Fitting a nanobody to a polar patch on a pyrophosphokinase

A surface that mixes charges, exposed backbone and small hydrophobic side chains poses a chemical problem: a binder must cover the greasy parts while replacing the hydrogen bonds that polar groups make with water. Here that surface belongs to 2-amino-4-hydroxy-6-hydroxymethyldihydropteridine pyrophosphokinase from Nitrospirota, and the binder is a nanobody. All structures and binding effects below, however plausible, are computed rather than measured.

Target sequence: MTLIALSIGSNLGKREENINKAIKMLSERGVIVQEVSSFYETEPWGYKDQPAFINIAVKAKTSLSPQKLLDVVKSIELKLGREKNFKWGPRLIDIDIIFYNDLIIDNDEIKIPHPLMQEREFVLKPLVEIMPHMVHPLFQRNIETLLNEFKGGIEIGKNNKHQD

Starting nanobody: QVQLVESGGGSVQAGGSLRLSCAASGYTSKNTIVAWFRQAPGKGDERVAVIFTNVDIENYADSVKGRFTISQDNAKNTVYLQMNSLKPEDTALYYCASRDLSRGSSPYINWGQGTQVTVSS

Backbone model:
């Protein structure tokens, strides 16, 4: 069993229900959920009238290969994300593979760890809650340190809109 | 507000079974998880089982996997811990706790008082 970390986000419809459905579908498809963060509401970039995202981190174990895990993730996003009436309908859910143990994979299909995660509050905040000591295999810093280096302006567990 | 009350503890011989109950009074949000912890004499707390009640997923500590089963009865607002094939090292104070995922808080918010389980050889 390999340790993985996922980031799940939704800004459309019943956001928490969408995230819960995604977690259940992952558990049915070879992802053994070990920890779930709280739901974190974050400001969308672009300006204040857009719907806020809810983001969550999931710590899990799996026997799926990185490619099979990606196939599962993409299948769930499609199944939850649109009515087939529209080819480009809105996505209800985003699921990103953040870590696959300490592997570094960077090819045309898969990028793990997820690129630029160290600059994304909506990834770091939930991860610190459940995996503060996980070491990023490229930067050789743990998640708590990465969040602190992002200027430590993020207050965990609060609806704090004044960051940066 | 949620209040948690444990029941079902007691004394049993090794190899026996017990079922613990964690009854919640008051309303719980659908984004709640419930866990069973135990504290053996002279040891720290161990989370032995968790149920993500919002998605009905369970997870277990390696020390109890295959022997313990966590479950829920939504109609009674009750979470159960079925403990089979009990061993003397399972002797501990068992207590439940809940965490509301909608609050952005990492600690468990509500705690029961606990129920003693004693397993004799």
């Amino acid at each position: 069993m390999t340790l993985i970390a996922l980031s799940i986000g939704s800004n459309l419809g019943k956001r928490e229900e969408n995230i819960n459905k995604a977690i259940k579908m992952l558990s049915e498809r070879g992802v053994i959920v070990q920890e779930v963060s709280s739901f974190y509401e974050t400001e969308p970039w672009g300006y204040k009238d857009q719907p806020a995202f809810i983001n969550i981190a999931v710590k899990a174990k799996t026997s799926l290969s990185p490619q099979k895990l990606l196939d599962v993730v993409k299948s769930i996003e499609l199944k939850l994300g649109r009515e087939k009436n529209f080819k480009w309908g809105p996505r209800l859910i985003d699921i990103d593979i953040i870590f696959y143990n300490d592997l570094i994979i960077d090819n045309d299909e898969i990028k793990i760890p997820h690129p630029l995660m160290q600059e994304r509050e909506f990834v770091l905040k939930p991860l610190v809650e459940i995996m503060p000591h996980m070491v990023h295999p490229l930067f050789q810093r743990n998640i708590e340190t990465l969040l602190n280096e992002f200027k430590g302006g993020i207050e965990i567990g609060k609806n704090n809109k004044h960051q940066d | 507000q949620v209040q948690l009350v444990e029941s079902g503890g007691g004394s049993v011989q090794a190899g026996g079974s017990l079922r613990l109950s964690c009854a919640a009074s008051g309303y719980t949000s659908k984004n709640t998880i419930v866990a069973w912890f135990r504290q053996a004499p002279g040891k720290g707390d161990e989370r032995v089982a968790v149920i993500f009640t919002n998605v009905d997923i369970e997870n277990y500590a390696d020390s109890v996997k295959g022997r313990f089963t966590i479950s829920q009865d939504n109609a009674k607002n009750t979470v159960y811990l079925q403990m089979n094939s009990l061993k003397p090292e399972d002797t501990a104070l068992y207590y439940c706790a809940s965490r509301d995922l909608s609050r952005g808080s990492s600690p468990y918010i509500n705690w029961g008082q606990g129920t003693q389980v004693t397993v004799s050889s």

Numbering is sequential along each chain and follows no antibody scheme. Every mutation is in the nanobody, whose binding loops are CDR1, CDR2 and CDR3. Each variant is built on and compared with the parent, the best design so far.

The first variant combines K30R and N31R in CDR1 with D56E in CDR2. In the parent, Lys30 forms a salt bridge with target Glu17, Asn31 hydrogen bonds to target Glu16 and Asn20 and rests on Phe39, and the Asp56 backbone bonds to target Lys24. The binder bearing these mutations is predicted to underperform the parent badly. No reliable pose emerges. All three side chains grow, so crowding is a possible cause.

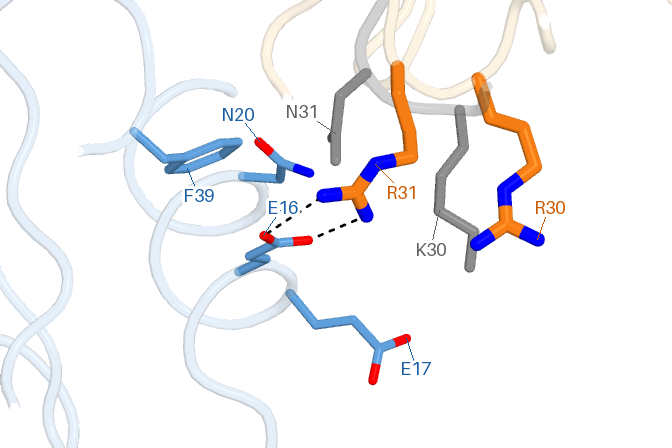
N31R and K30R near target Glu16, Glu17, Asn20 and Phe39, with old side chains gray, new ones orange and target residues blue. The close-ups each come from a single predicted structure, whose polar contacts are dashed; the text follows the consensus of the predictions, so the two can differ.

Next come V55A in CDR2 and G104K in CDR3. Val55 lies against target Asn20 and bonds through its backbone to Lys24, while Gly104 grazes target Ser38, Phe39 and Tyr40. If the binder undergoes these mutations, its complex is expected to form far less readily. The model cannot place it with confidence. Lysine may not fit where glycine sat, though the pair does not isolate that effect.

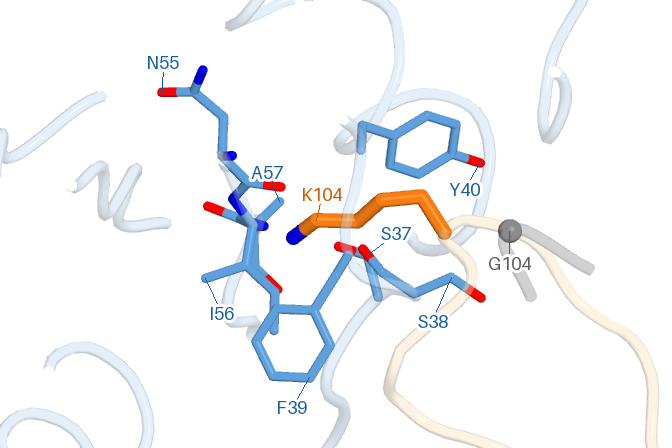
G104K laid onto the parent's pose, beside target Ser38, Phe39 and Tyr40.

I57T and L101D make two hydrophobic positions polar. Ile57 in CDR2 covers the target helix at Ile23, Lys24 and Ser27. Leu101 in CDR3 contacts target Val36, Ser38 and Phe39, pairing backbone to backbone with Phe39. By the model's reckoning, this variant is a much weaker binder than the parent. Its pose is uncertain, but lost helix packing or the cost of burying a carboxylate could be responsible.

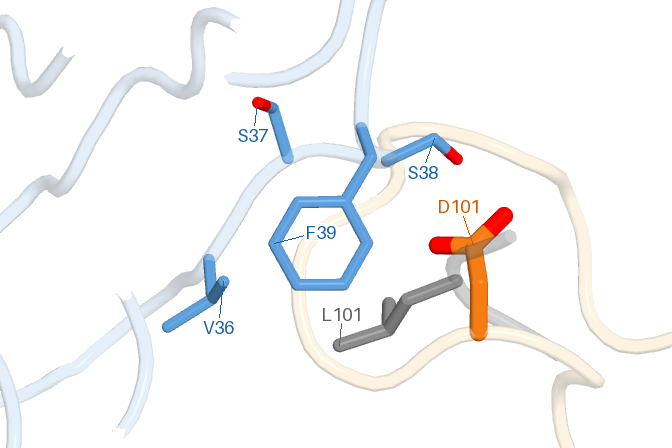
L101D superimposed on the parent's pose, with target Val36 through Phe39.

G104S and S105L alter neighbors in CDR3, where Gly104 skims the target loop and the Ser105 backbone bonds to target Ser38. Given these mutations, predicted binding drops. Ser104 now presses against target Tyr40, but Leu105 only brushes that ring and the bond to Ser38 is gone. The added packing apparently fails to cover the loss.

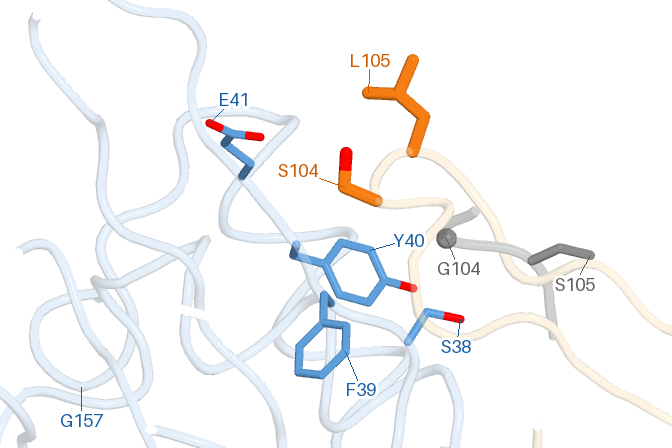
G104S and S105L beside target Ser38, Phe39, Tyr40 and Glu41.

Another variant joins N31F and T32S in CDR1 to S106A in CDR3. Asn31 bonds to target Glu16 and Asn20, Thr32 has no lasting contact, and Ser106 touches target Glu129. Against the parent, the prediction is far weaker binding, with no dependable pose. Phenylalanine cannot make asparagine's side-chain hydrogen bonds, and together with N31R this suggests that position 31 suits a compact polar residue.

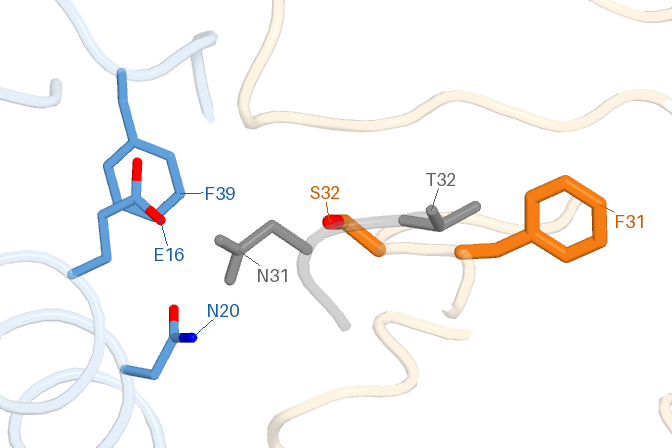
N31F and T32S laid onto the parent's pose, near target Glu16, Asn20 and Phe39.

The starting design, still the parent, now receives N54G, V55A and L101Q. In CDR2, Asn54 hydrogen bonds to target Asn20 and Val55 leans on it, while Leu101 lies along the target loop. Binding-wise, the variant is predicted to be greatly improved, and it becomes the parent. Gly54 hardly reaches Asn20, and Ala55 settles against target Asn20 and Ile23. Gln101 keeps the pairing with Phe39 and adds a hydrogen bond to the target's Ser37 backbone. A trimmer CDR2 may seat better while the neutral amide satisfies exposed backbone. V55A also appeared in the poor G104K variant, a reminder that a group's outcome is no verdict on each member.

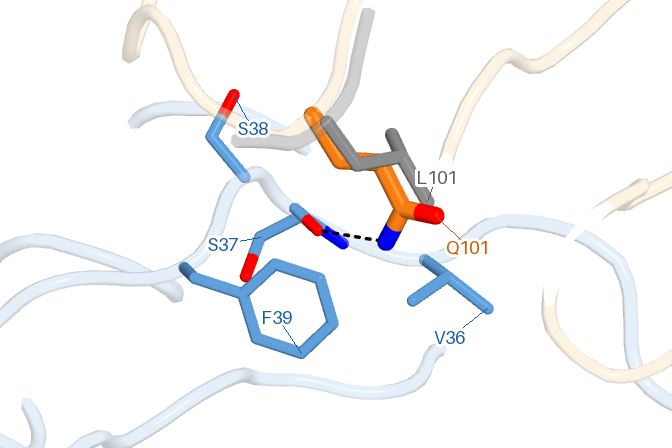
L101Q alongside target Val36, Ser37, Ser38 and Phe39.

On this parent, I57T is paired with R99Y. Ile57 contacts target Lys24, Ser27 and Val33. Arg99 in CDR3 forms salt bridges with target Glu35 and Glu129 and bonds to the Val36 backbone. The binder bearing both mutations is predicted to fall far short of the parent. It finds no convincing pose. Tyrosine cannot supply the charge that suits those glutamates, and threonine again puts a hydroxyl at a packing position.

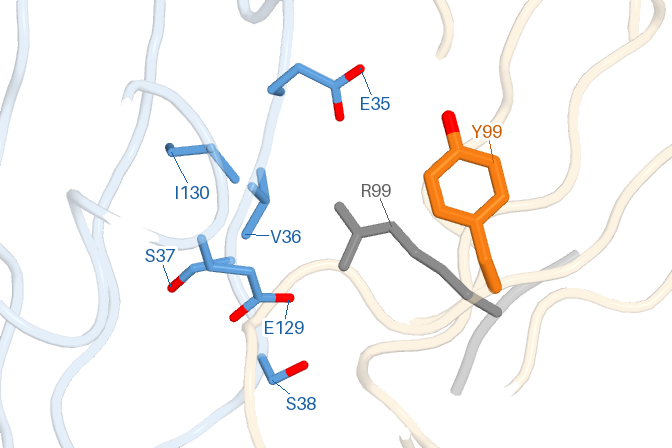
R99Y overlaid on the parent's pose, among target Glu35, Val36, Ser38 and Glu129.

F52L, A55V and S105G follow. Phe52 in CDR2 spreads over the target strand at Val33, Glu35 and Val36, Ala55 meets the helix, and Ser105 lightly touches target Ser38 and Glu129. With these mutations, the complex is expected to form much less readily. Leu52 retains only Val36, and Val55 trades Ile23 for a backbone bond to Lys24. Binder Ile33 and Ile57 also lose strand contacts. New backbone bonds from Gly105 to target Tyr40 and Arg103 to target Ser38 seem unable to offset the thinner packing.

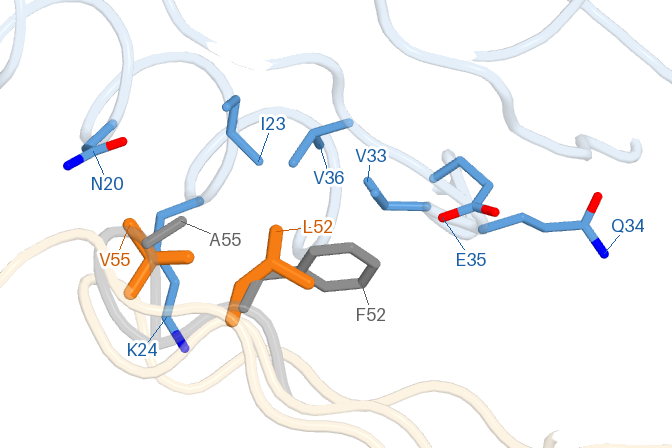
F52L and A55V with target Asn20, Ile23, Lys24 and Val33 through Val36.

A55V is then combined with Q101S. Ala55 sits against target Asn20 and Ile23, and Gln101 reaches the target's Ser37 backbone. By the model's reckoning, this variant binds far more weakly than the parent. Its contacts cannot be trusted, but serine is probably too short to stand in for glutamine, and valine may undo the close fit at the helix.

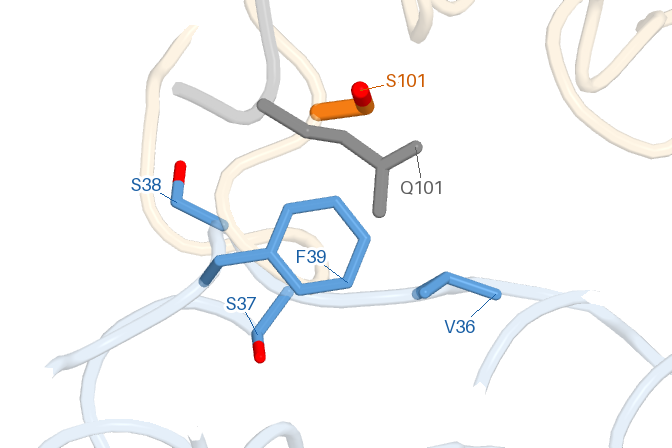
Q101S laid onto the parent's pose, beside target Val36 through Phe39.

N59W and R99Y introduce aromatic rings. Asn59 in CDR2 bonds to the backbone of target Val33, and Arg99 bridges target Glu35 and Glu129. Given this pair, computed binding drops sharply, and no clear pose remains. Both variants containing R99Y fare poorly, which points toward the lost charge, although neither tests it alone.

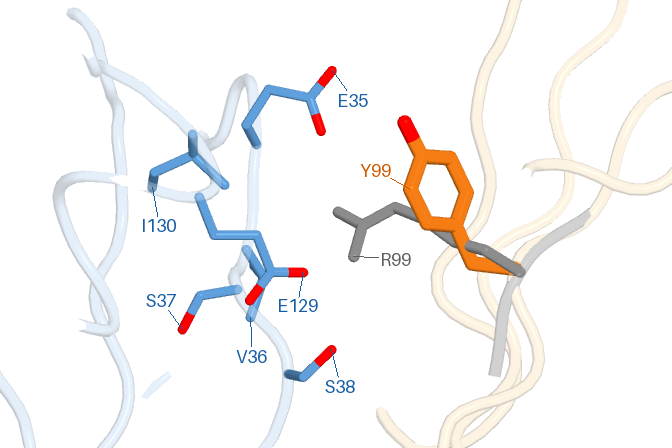
R99Y placed on the parent's pose, near target Glu35, Val36, Glu129 and Ile130.

I57V and E58Q are conservative changes in CDR2. Ile57 touches target Lys24, Ser27 and Val33, whereas Glu58 has no consistent partner. Against the parent, the prediction is stronger binding, so both mutations are carried forward. Val57 keeps those contacts and adds target Ile23, and binder Arg99 gains a hydrogen bond to target Ser38. Valine resembles threonine in shape, so the contrast with the I57T variants suggests that nonpolar character matters here. Removing a negative charge when facing an acidic site may also help.

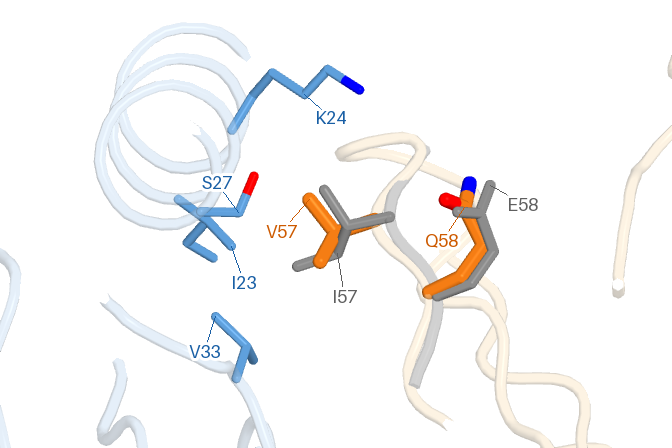
I57V and E58Q with target Ile23, Lys24, Ser27 and Val33.

I33M and F52Q both face the target strand. Ile33 in CDR1 just reaches target Val36, while Phe52 covers Val33, Glu35 and Val36. In modelled binding, the variant is severely impaired. Met33 and Gln52 both contact Val36, but the ring's wider coverage disappears, as does the bond from binder Asn59 to Val33. Arg99 exchanges its bond to target Ser38 for a salt bridge with Glu35. As with F52L, a narrower side chain seems a poor substitute for the flat ring.

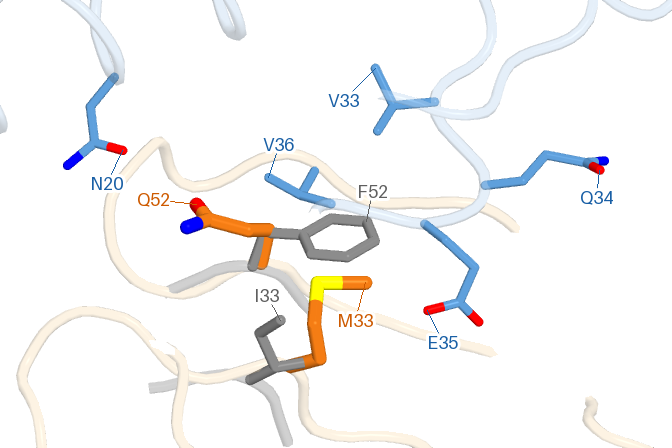
F52Q and I33M near target Asn20 and Val33 through Val36.

S102Y and P107K change CDR3 residues that have no stable contact with the target. The binder bearing them is predicted to outperform the parent, and takes its place. Tyr102 hydrogen bonds to target Glu16 and lies against Glu16 and Phe39, while Lys107 finds no regular partner. Elsewhere, binder Asp56 gains a salt bridge with target Lys24, Gln101 reaches target Val36, and Arg99 swaps target Ser38 for Glu35. Tyrosine's reach is the most visible explanation, though Lys107 could contribute through charge or loop shape.

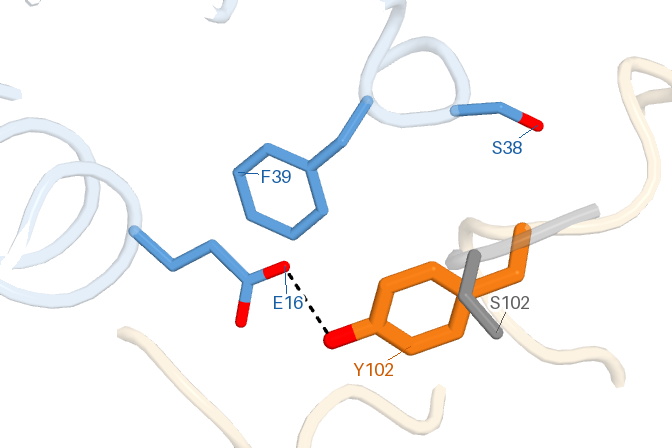
S102Y beside target Glu16, Ser38 and Phe39.

F52D and G54A return to CDR2, where Phe52 spans target Val33 through Val36 and Gly54 grazes target Asn20. If the binder takes these mutations, the complex is expected to form far less readily. The model settles on no firm pose. Aspartate removes the ring and would put a negative charge near target Glu35, a likely penalty that obscures any effect of the added methyl at 54.

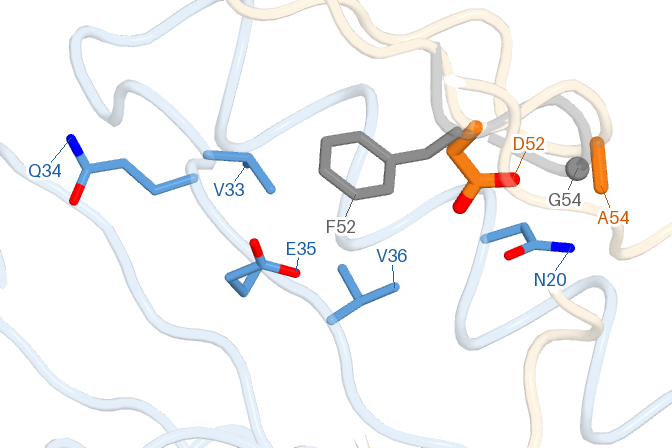
F52D and G54A laid onto the parent's pose, with target Asn20 and Val33 through Val36.

N59F and S106K enlarge two polar residues. Asn59 touches target Val33 and bonds to its backbone, and Ser106 hydrogen bonds with target Glu129. By the model's reckoning, this variant is about as good a binder as the parent, which is retained. Phe59 rests on target Ile32 and Gln34, and Lys106 on target Ile130. New packing may roughly balance the lost hydrogen bonds, or one mutation may offset the other.

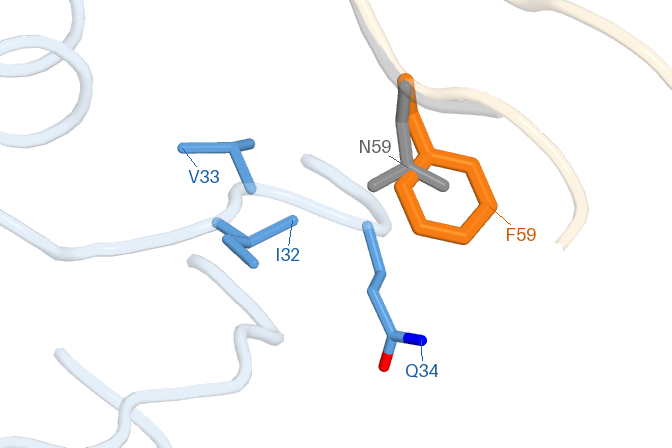
N59F against target Ile32, Val33 and Gln34.

Q101L and Y102S restore two starting residues, accompanied by S106G. In the parent, Gln101 bonds to the target's Ser37 backbone, Tyr102 engages target Glu16 and Phe39, and Ser106 bonds to target Glu129. Given these mutations, predicted binding drops. Leu101 keeps the Phe39 pairing but loses Ser37 and Val36, Ser102 scarcely meets Glu16, and Gly106 holds Glu129 only through its own backbone. The salt bridge from Asp56 and some strand packing by binder Ile33 and Phe52 also vanish. This supports a role for Gln101 and Tyr102 without separating their contributions.

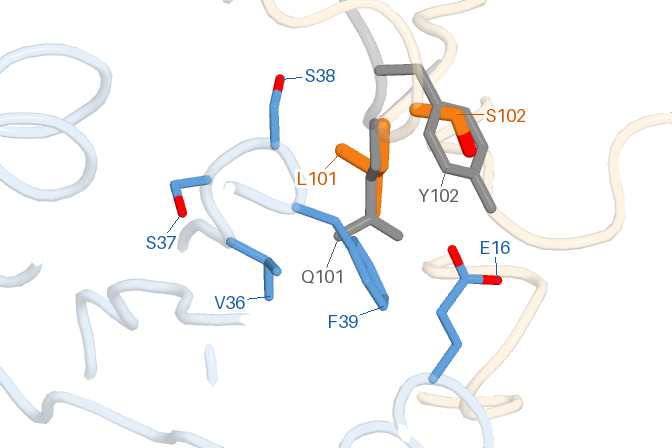
Q101L and Y102S with target Glu16 and Val36 through Phe39.

The best design overall carries N54G, V55A, I57V, E58Q, L101Q, S102Y and P107K. It is predicted to bind far better than the starting nanobody, and its interface is modelled with confidence.

Final nanobody: QVQLVESGGGSVQAGGSLRLSCAASGYTSKNTIVAWFRQAPGKGDERVAVIFTGADVQNYADSVKGRFTISQDNAKNTVYLQMNSLKPEDTALYYCASRDQYRGSSKYINWGQGTQVTVSS

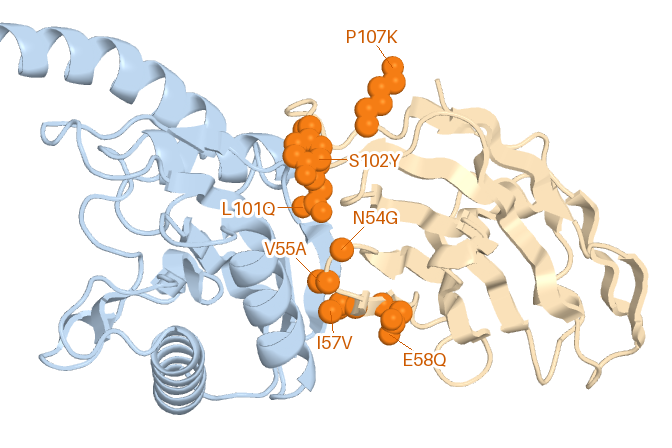
The whole final complex, with the target pale blue, the binder pale orange and side chains that differ from the start as orange spheres.

For this target, the predictions favor a broad aromatic ring at binder position 52 over the strand from Val33 to Val36, with compact residues toward the helix: Gly54, Ala55 and the nonpolar Val57. Around that packing they favor matched charges, with binder Arg99 between target Glu35 and Glu129, framework Arg47 at target Glu35, and Asp56 at target Lys24. They also favor neutral hydrogen bonding groups of suitable length: binder Asn31 for target Glu16 and Asn20, Gln101 for the target's Ser37 backbone, and Tyr102 for target Glu16 and Phe39. Binder positions 59 and 106 appear more tolerant.

Because the mutations came in groups, each preference is an inference. With that caution, the predictions argue against removing the binder's ring at 52 or its charge at 99, and against threonine at 57, aspartate or serine at 101, and added bulk at 31, 55, 104 or 105.